Mutating a nanobody against the molybdopterin synthase sulfur carrier subunit

The target is the molybdopterin synthase sulfur carrier subunit from Actinomycetes.

Target sequence: MAKVTVRYWAAAKAAAGTAEEPYEAVTLADALDAVRERHPGELTRVLRRCSFLVDSDPVGTRAHETVRLADGGTVEVLPPFAGG

Starting nanobody, numbered sequentially along the chain: QVQLVESGGGLVQAGGSLRLSCAASGRIGDNTALAWFRRAPGKEREFVAAIFVADGSTYYTDSVKGRFTISRDHAKNTVSLQMNSLRPEDTAVYYCAALTRDPETGALKASWGQGTRVTVSA

Co-folded model of the target and the binder:
Amino acid sequence: MAKVTVRYWAAAKAAAGTAEEPYEAVTLADALDAVRERHPGELTRVLRRCSFLVDSDPVGTRAHETVRLADGGTVEVLPPFAGG
Amino acid sequence: QVQLVESGGGLVQAGGSLRLSCAASGRIGDNTALAWFRRAPGKEREFVAAIFVADGSTYYTDSVKGRFTISRDHAKNTVSLQMNSLRPEDTAVYYCAALTRDPETGALKASWGQGTRVTVSA
Repeated sequence: MAKVTVRYWAAAKAAAGTAEEPYEAVTLADALDAVRERHPGELTRVLRRCSFLVDSDPVGTRAHETVRLADGGTVEVLPPFAGG
Repeated sequence: QVQLVESGGGLVQAGGSLRLSCAASGRIGDNTALAWFRRAPGKEREFVAAIFVADGSTYYTDSVKGRFTISRDHAKNTVSLQMNSLRPEDTAVYYCAALTRDPETGALKASWGQGTRVTVSA
């Protein structure tokens, strides 16, 4: 398990009600599951459209279950950039 | 495919100002955020500011809010970071980035500049 900080941008921050939260998880998929469990309402809906940076690096097309988290690391949650 | 070149870094005393510029070559579409990140000595790269191309919305990390302003000149295809009230802890290499969302997969792709050094002396 890694201890990470999840930081929320813009609409994700508004939906979370906070700028950041700590989580313990092994992978990005595990962390996002934990985020959805803690925030089953609006943030869960917003997450469907979000992109992610792990330790400031874009996740890209990698499956979230293959993205391992480092202790002391970060997950940035970015809502969509374009309208629509 | 987008190439980014930063400029405007330098040495400045605490309380001073600098303006960073980033020239983009290539097409910048509505599915892009233009951003500044920084890496301080001995630390990991961290987010500083972003501007969403589609609607011009801006976002800042808390430590620079009210002091830094990100802006875009669409005609010149540049993004700038006006840095006021600089502090020694703002010392870092500043990187310009284009964060583009793939319209088919939704995945994020990043293009990075080479960086420009900013040193703020006490």

All structures and binding outcomes here are a model's predictions, not measurements.

The first mutant, K109R in CDR3, is predicted to be harmless but brings no gain. The lysine has no lasting contact with the target, and the equally positive arginine only grazes target P58. The starting nanobody remains the parent sequence, the best design so far, on which each mutant is built and judged.

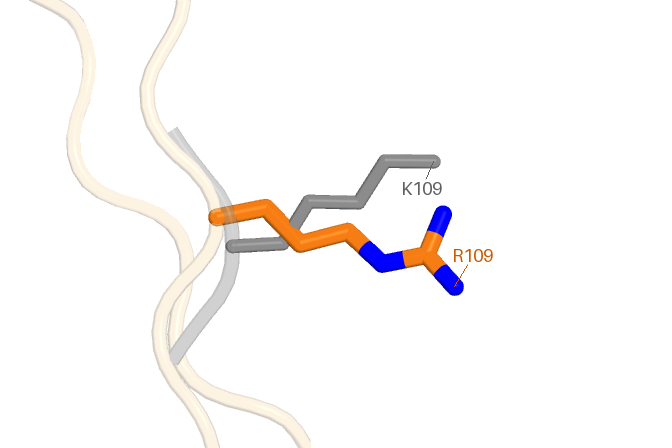
K109R is shown with the old side chain gray and the new one orange; target residues, blue in the close-ups, are too distant to appear here. In every panel, a dashed line is a polar contact in that particular model; a bond that most other predictions lack is treated as absent in the text.

With N31V/A54I, predicted binding is weaker. In the parent sequence, N31 of CDR1 brushes target F81, and A54 of CDR2 rests against target A82. The mutant cannot be placed reliably on the target. Isoleucine may crowd that target loop, but either mutation could be responsible, and both are dropped.

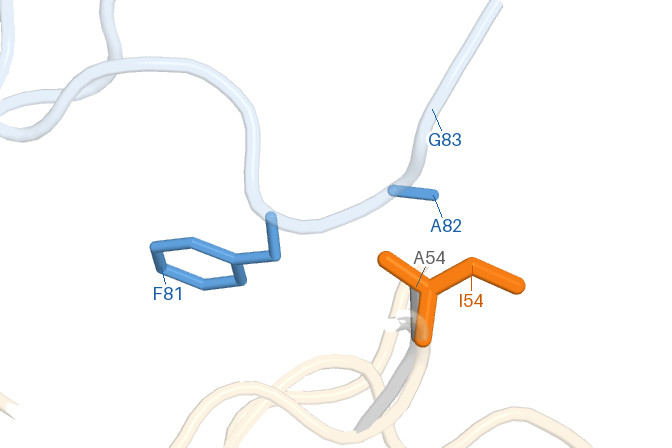
A54I is overlaid on the parent sequence's pose, beside target F81, A82 and G83.

D30K/F52M/L108F is predicted to diminish binding and is discarded. It reverses a CDR1 charge near target F81 and A82, removes a CDR2 ring that meets target F81, and enlarges the CDR3 leucine lying against target S51, L53, P58 and F81. No trustworthy complex emerges to show which change matters.

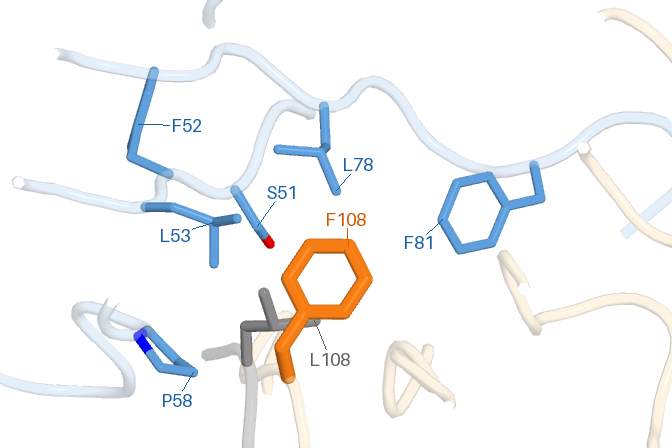
L108F is shown among target S51, F52, L53, P58, L78 and F81.

R101V/L108S, both in CDR3, is inferior by the score. Nanobody R101 hydrogen-bonds to target S51 and the backbone of target R49, which a valine side chain cannot do, while serine gives up most of the nonpolar surface of L108. Either loss might matter, but the mutant's binding mode is uncertain. The parent sequence stays.

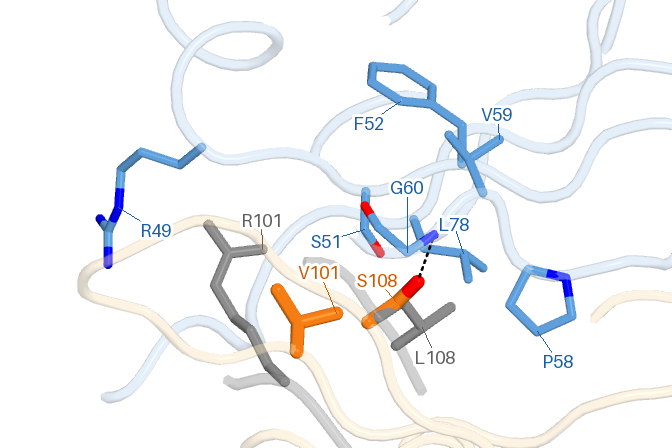
R101V and L108S appear with target residues including R49, S51, P58 and L78.

L108V alone leaves predicted binding about the same and is not adopted. The shorter valine still meets target S51 but no longer reaches target L53, P58 or F81. This suggests that leucine's extra nonpolar reach contributes little here.

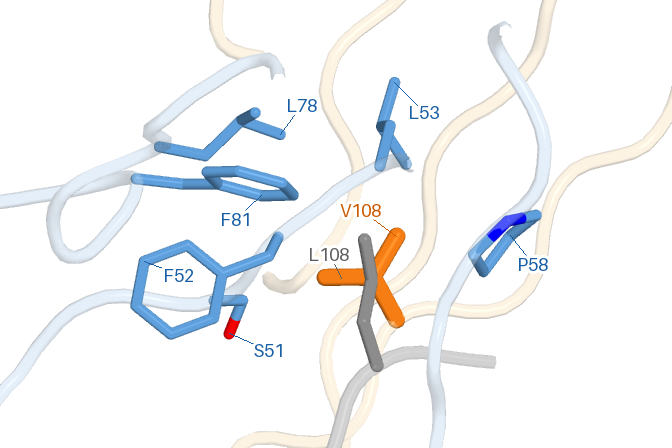
L108V is drawn beside target S51, F52, L53, P58, L78 and F81.

Y59D, in CDR2, is predicted to boost binding. Where tyrosine simply leaned on target A10, aspartate accepts a hydrogen bond from that residue's backbone and forms a salt bridge with K13 on a target helix. These polar pairings seem to outweigh losses in the nanobody framework, where F37 leaves target L53 and S56, and R45 loses its backbone hydrogen bond to target S56. Y59D joins the parent sequence.

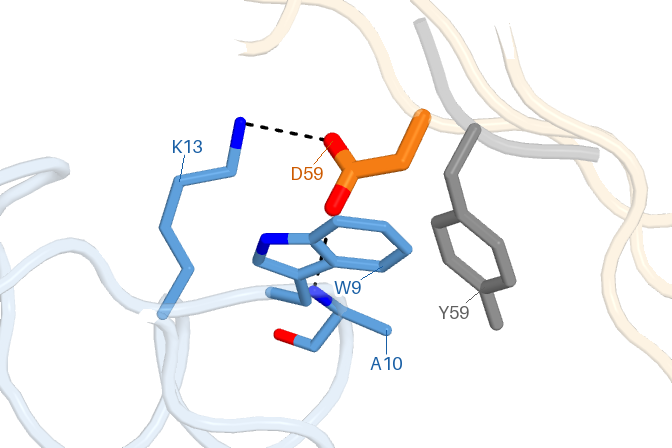
Y59D is shown with target W9, A10 and K13.

For T32I, in CDR1, predicted binding is far weaker, so threonine stays. It makes only a glancing contact with target F81, yet the mutant has no dependable docked position. That small contact does not explain so large a drop.

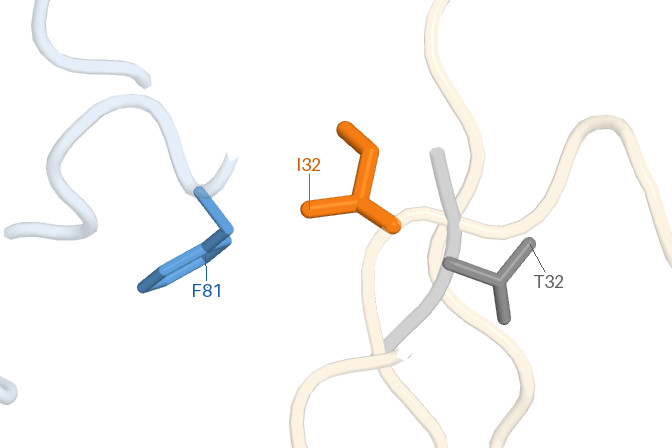
T32I appears next to target F81.

T32V/L108V is level with the parent sequence by the score and is not kept. Nanobody V32 skims target F81 as threonine did, so the hydroxyl appears dispensable. V108 retains target S51 but loses target L53, L78 and F81. Possibly in compensation, nanobody F37 and R45 regain target S56, and nanobody L99 meets target F81.

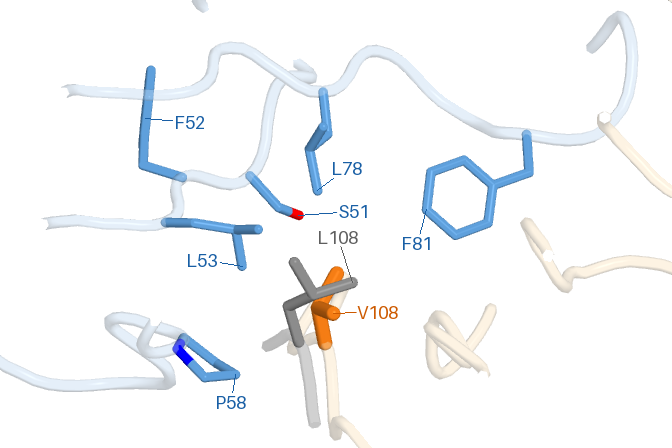
L108V is shown with target residues including S51, L53, L78 and F81.

F52Y, in CDR2, is predicted to be harmless, though no improvement. Tyrosine preserves the ring's contacts with target A10 and F81 and adds target W9, while nanobody R101 and L108 slip away from target F81. Gain and loss may cancel, and phenylalanine is retained.

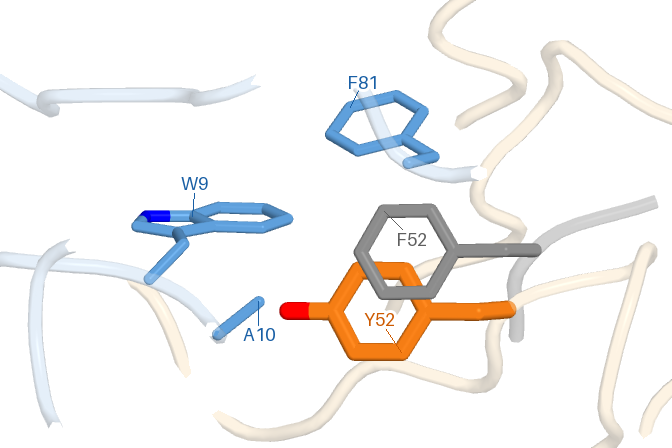
F52Y is drawn with target W9, A10 and F81.

D55E/G106E/L108F is predicted to be harmful and is set aside. Nanobody E55, in CDR2, still touches target A82, and E106, in CDR3, keeps the backbone hydrogen bond to target S51. F108 holds target S51, L78 and F81 but loses L53, and nanobody R101 leaves target F81. A poorer CDR3 fit or the added negative charge could be the cause.

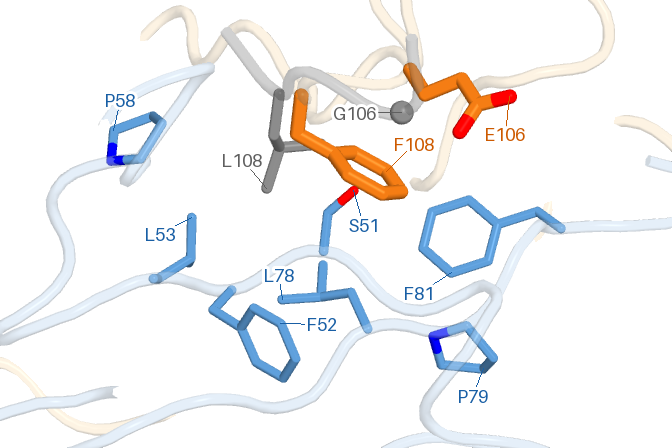
G106E and L108F appear with target residues including S51, L53, L78 and F81.

With T32W/R101I/G106H, predicted binding hardly changes, and the parent sequence stands. Nanobody W32 only brushes target F81, and its tolerance argues against size alone as the problem with T32I. H106 keeps the backbone bond to target S51. I101 retains target P80 but loses F81 and arginine's hydrogen bonds to target R49 and S51, suggesting that those bonds are not essential.

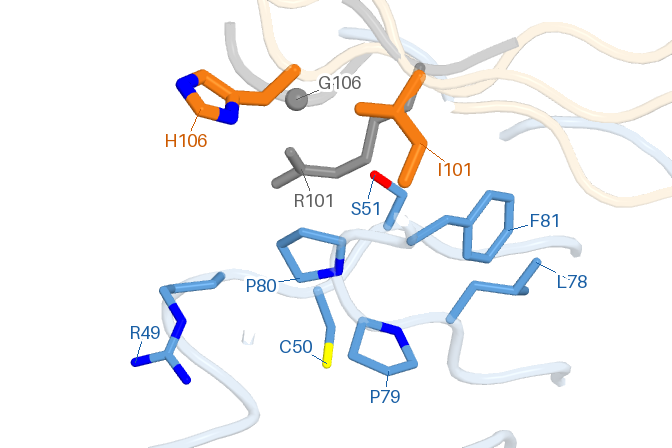
R101I and G106H are shown with target residues including R49, S51, P80 and F81.

A35V/F52G/L108V is predicted to diminish binding sharply and is rejected. No reliable complex is obtained. Since L108V was tolerated before, suspicion falls on the others: glycine removes the ring that covered target A10 and F81, and valine adds bulk at CDR1 position 35, just at the edge of target W9.

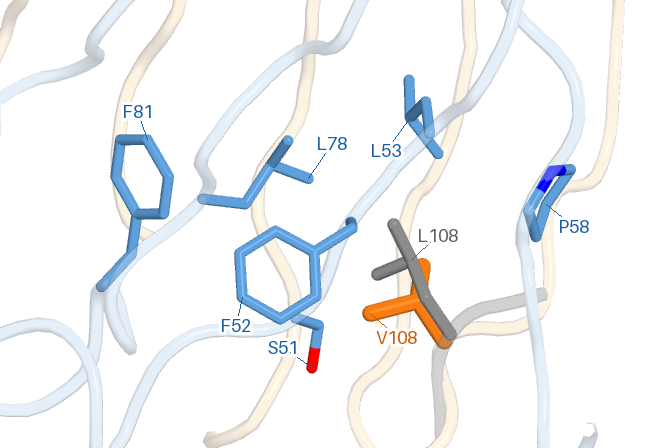
L108V is pictured among target S51, F52, L53, P58, L78 and F81.

A35L/A54L/A110G is far inferior by the score and is also dropped. The nanobody's A35 lies near target W9, A54 against target A82, and A110 of CDR3 against target P58. Leucines might overfill the first two spaces and glycine might loosen the loop, but the mutant's placement is too uncertain to tell.

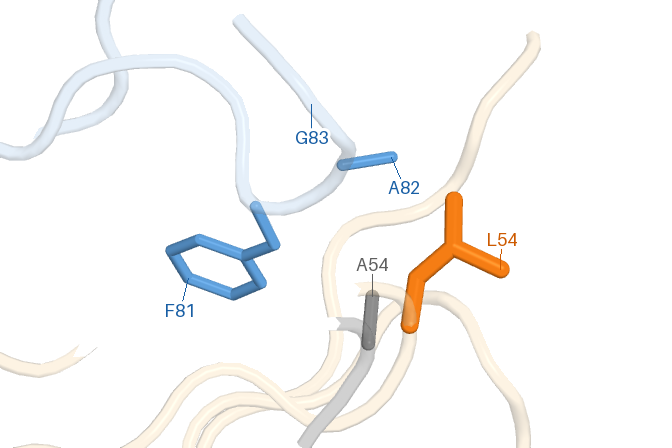
A54L is shown beside target F81, A82 and G83.

F52I makes no real difference to predicted binding and is not carried forward. Isoleucine keeps target F81 but loses target A10. Nanobody F47, D59 and Y60 pick up target R7, while D59 loses its bond to target A10, A107 leaves target G60, and L108 leaves target F81. A sizeable nonpolar side chain apparently suffices at position 52, even without a ring.

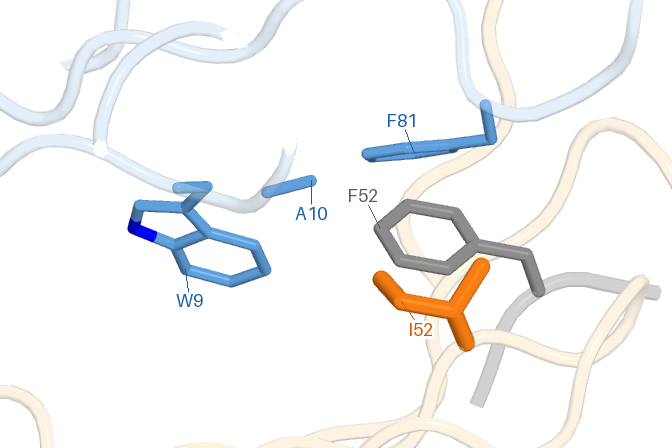
F52I appears with target W9, A10 and F81.

For A54V/D59L/G106Y, predicted binding is weaker. Nanobody V54 still meets target A82, and Y106 adds target R49 while keeping the backbone bond to target S51. L59 lies against target W9 and K13 but cannot make aspartate's salt bridge or hydrogen bond. That is a plausible cause, although nanobody R101 also loses target F81. Renewed framework contacts with target S56 and D57 do not make up the difference, and the parent sequence is unchanged.

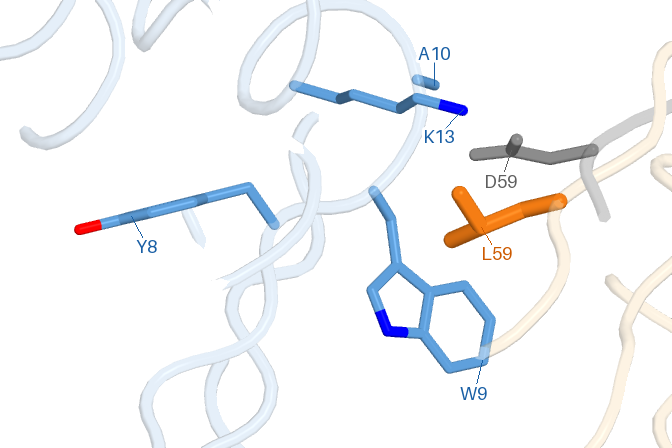
D59L is drawn with target Y8, W9, A10 and K13.

A50Y/G106K/L108K is predicted to be very harmful and is discarded. With no credible bound structure, the reasons are guesses. Tyrosine may not fit where the small A50 of CDR2 meets target W9. Lysine at 108 would bring a charge to nonpolar target L53, L78 and F81, and lysine at 106 might be repelled by target R49.

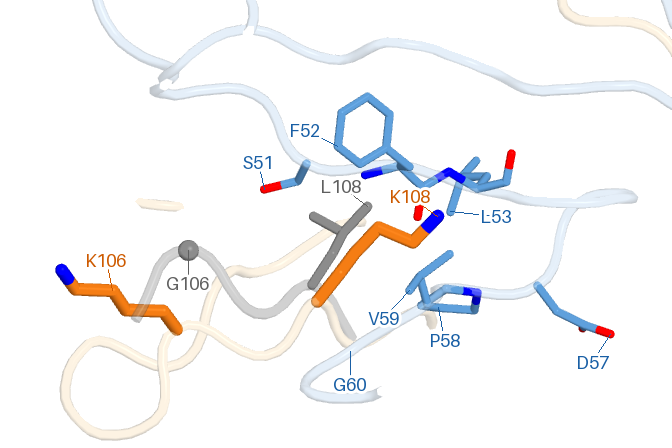
G106K and L108K are overlaid on the parent sequence's pose, near target residues including S51, L53, P58 and G60.

R101I/A107T, in CDR3, is predicted to be helpful. Isoleucine gives up the hydrogen bonds to target R49 and S51 and lies across target L78, P80 and F81, a nonpolar patch that plausibly suits it. T107 has no stable contact, whereas alanine touched target G60. Elsewhere, nanobody F47 and D59 gain target R7 and L99 gains target L78, while D59 loses its bond to target A10 and L108 leaves target F81. Neither mutation can be credited alone, and both join Y59D in the parent sequence.

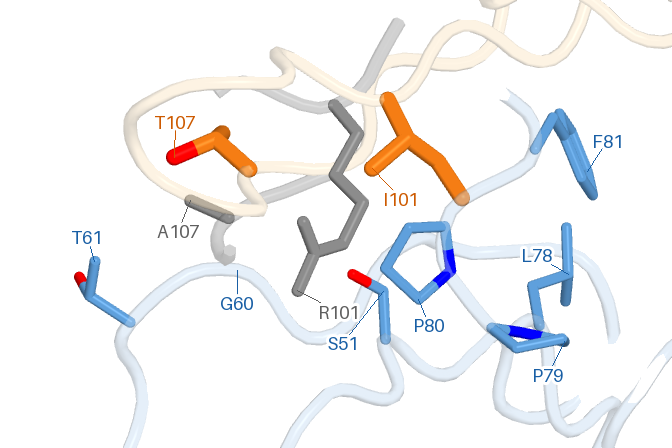
R101I and A107T are shown with target residues including G60, L78, P80 and F81.

N31F, in CDR1, is predicted to diminish binding greatly, so asparagine stays. It only skimmed target F81, and phenylalanine finds no consistent partner at all. The damage seems indirect: nanobody A33 loses target F81 and L99 loses target L53 and L78, as though the ring disturbs how the loops sit.

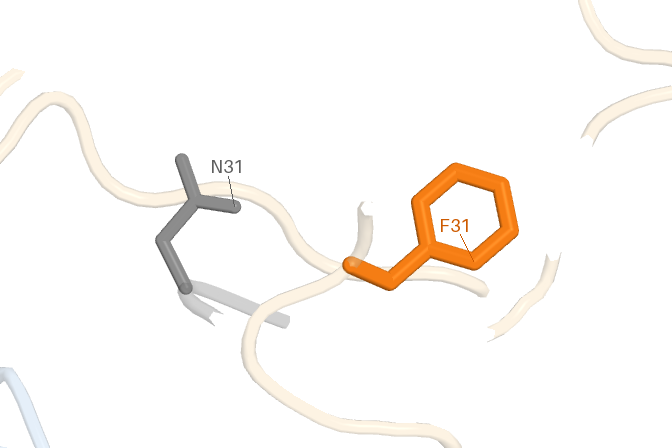
N31F is shown with the earlier nanobody overlaid on the new pose and no target residue near enough to draw.

With D30Y/I101Y/L108H, predicted binding is stronger. Leucine at 108 touched target S51, L53 and P58. Histidine instead hydrogen-bonds to target S51 through both backbone and side chain, bonds to the backbone of target P79, and nestles against target L78, P79 and F81. A polar ring seems well matched to this mixed surface, though its share of the gain is not isolated. Nanobody Y30 merely grazes target A82 and G83, and Y101 keeps only target P80. T107 now meets target S51 and G60, while G106 loses its bond to target S51 and L99 leaves target L78. All three mutations are kept.

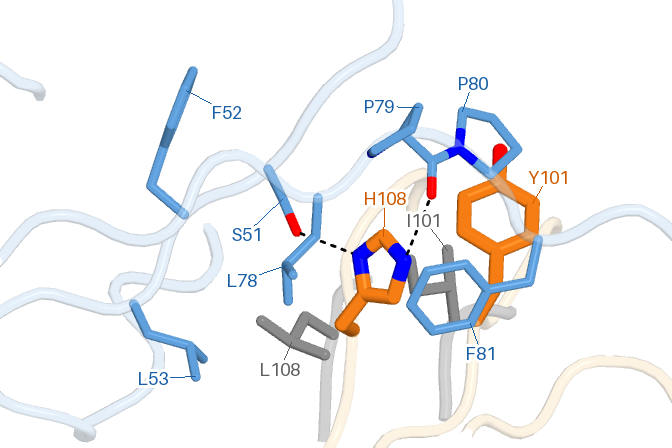
I101Y and L108H appear with target residues including S51, L78, P79, P80 and F81.

The best design overall is therefore D30Y/Y59D/R101Y/A107T/L108H. It is far superior to the starting nanobody by the score, and its interface is modelled with confidence.

Final sequence: QVQLVESGGGLVQAGGSLRLSCAASGRIGYNTALAWFRRAPGKEREFVAAIFVADGSTDYTDSVKGRFTISRDHAKNTVSLQMNSLRPEDTAVYYCAALTYDPETGTHKASWGQGTRVTVSA

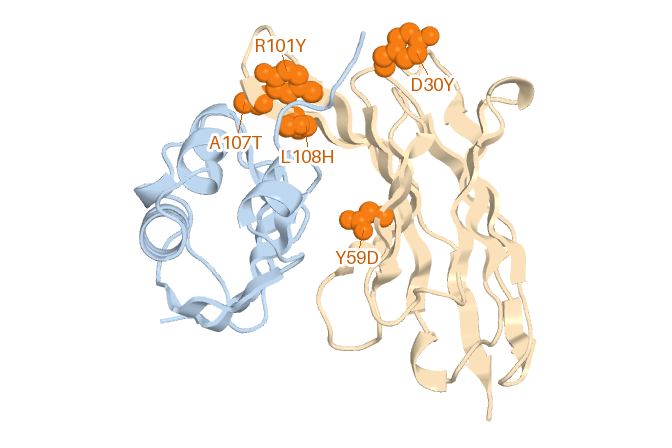
The final complex has the target in pale blue and the nanobody in pale orange, with side chains that differ from the start as orange spheres.

The predictions favor a binder that covers this target's nonpolar surface and supplies polar partners at selected points. Target W9 is surrounded by nanobody F37, F47, A50, F52 and L99, and target F81 by A33, F52 and H108. Nanobody position 52 suits a substantial hydrophobic side chain, with phenylalanine, tyrosine and isoleucine about equal. Position 59 favors aspartate opposite target K13, the only predicted gain traced to a single mutation.

In CDR3, the favored combination has histidine at 108, bonding to target S51 and the P79 backbone, threonine at 107 against target S51 and G60, and tyrosine at 101 against target P80. Nonpolar contact appears able to replace arginine's hydrogen bonds at 101. These preferences come from mutations made together and are best treated as a set.

The predictions argue against N31F and T32I in the nanobody, each very costly alone despite lying at the rim of the interface. With less certainty, because the mutations came in groups, they also discourage enlarging the alanines at 35, 50 and 54, placing glycine at 52, replacing the aspartate at 59 with leucine, adding a charge at 106, and using phenylalanine, serine or lysine at 108.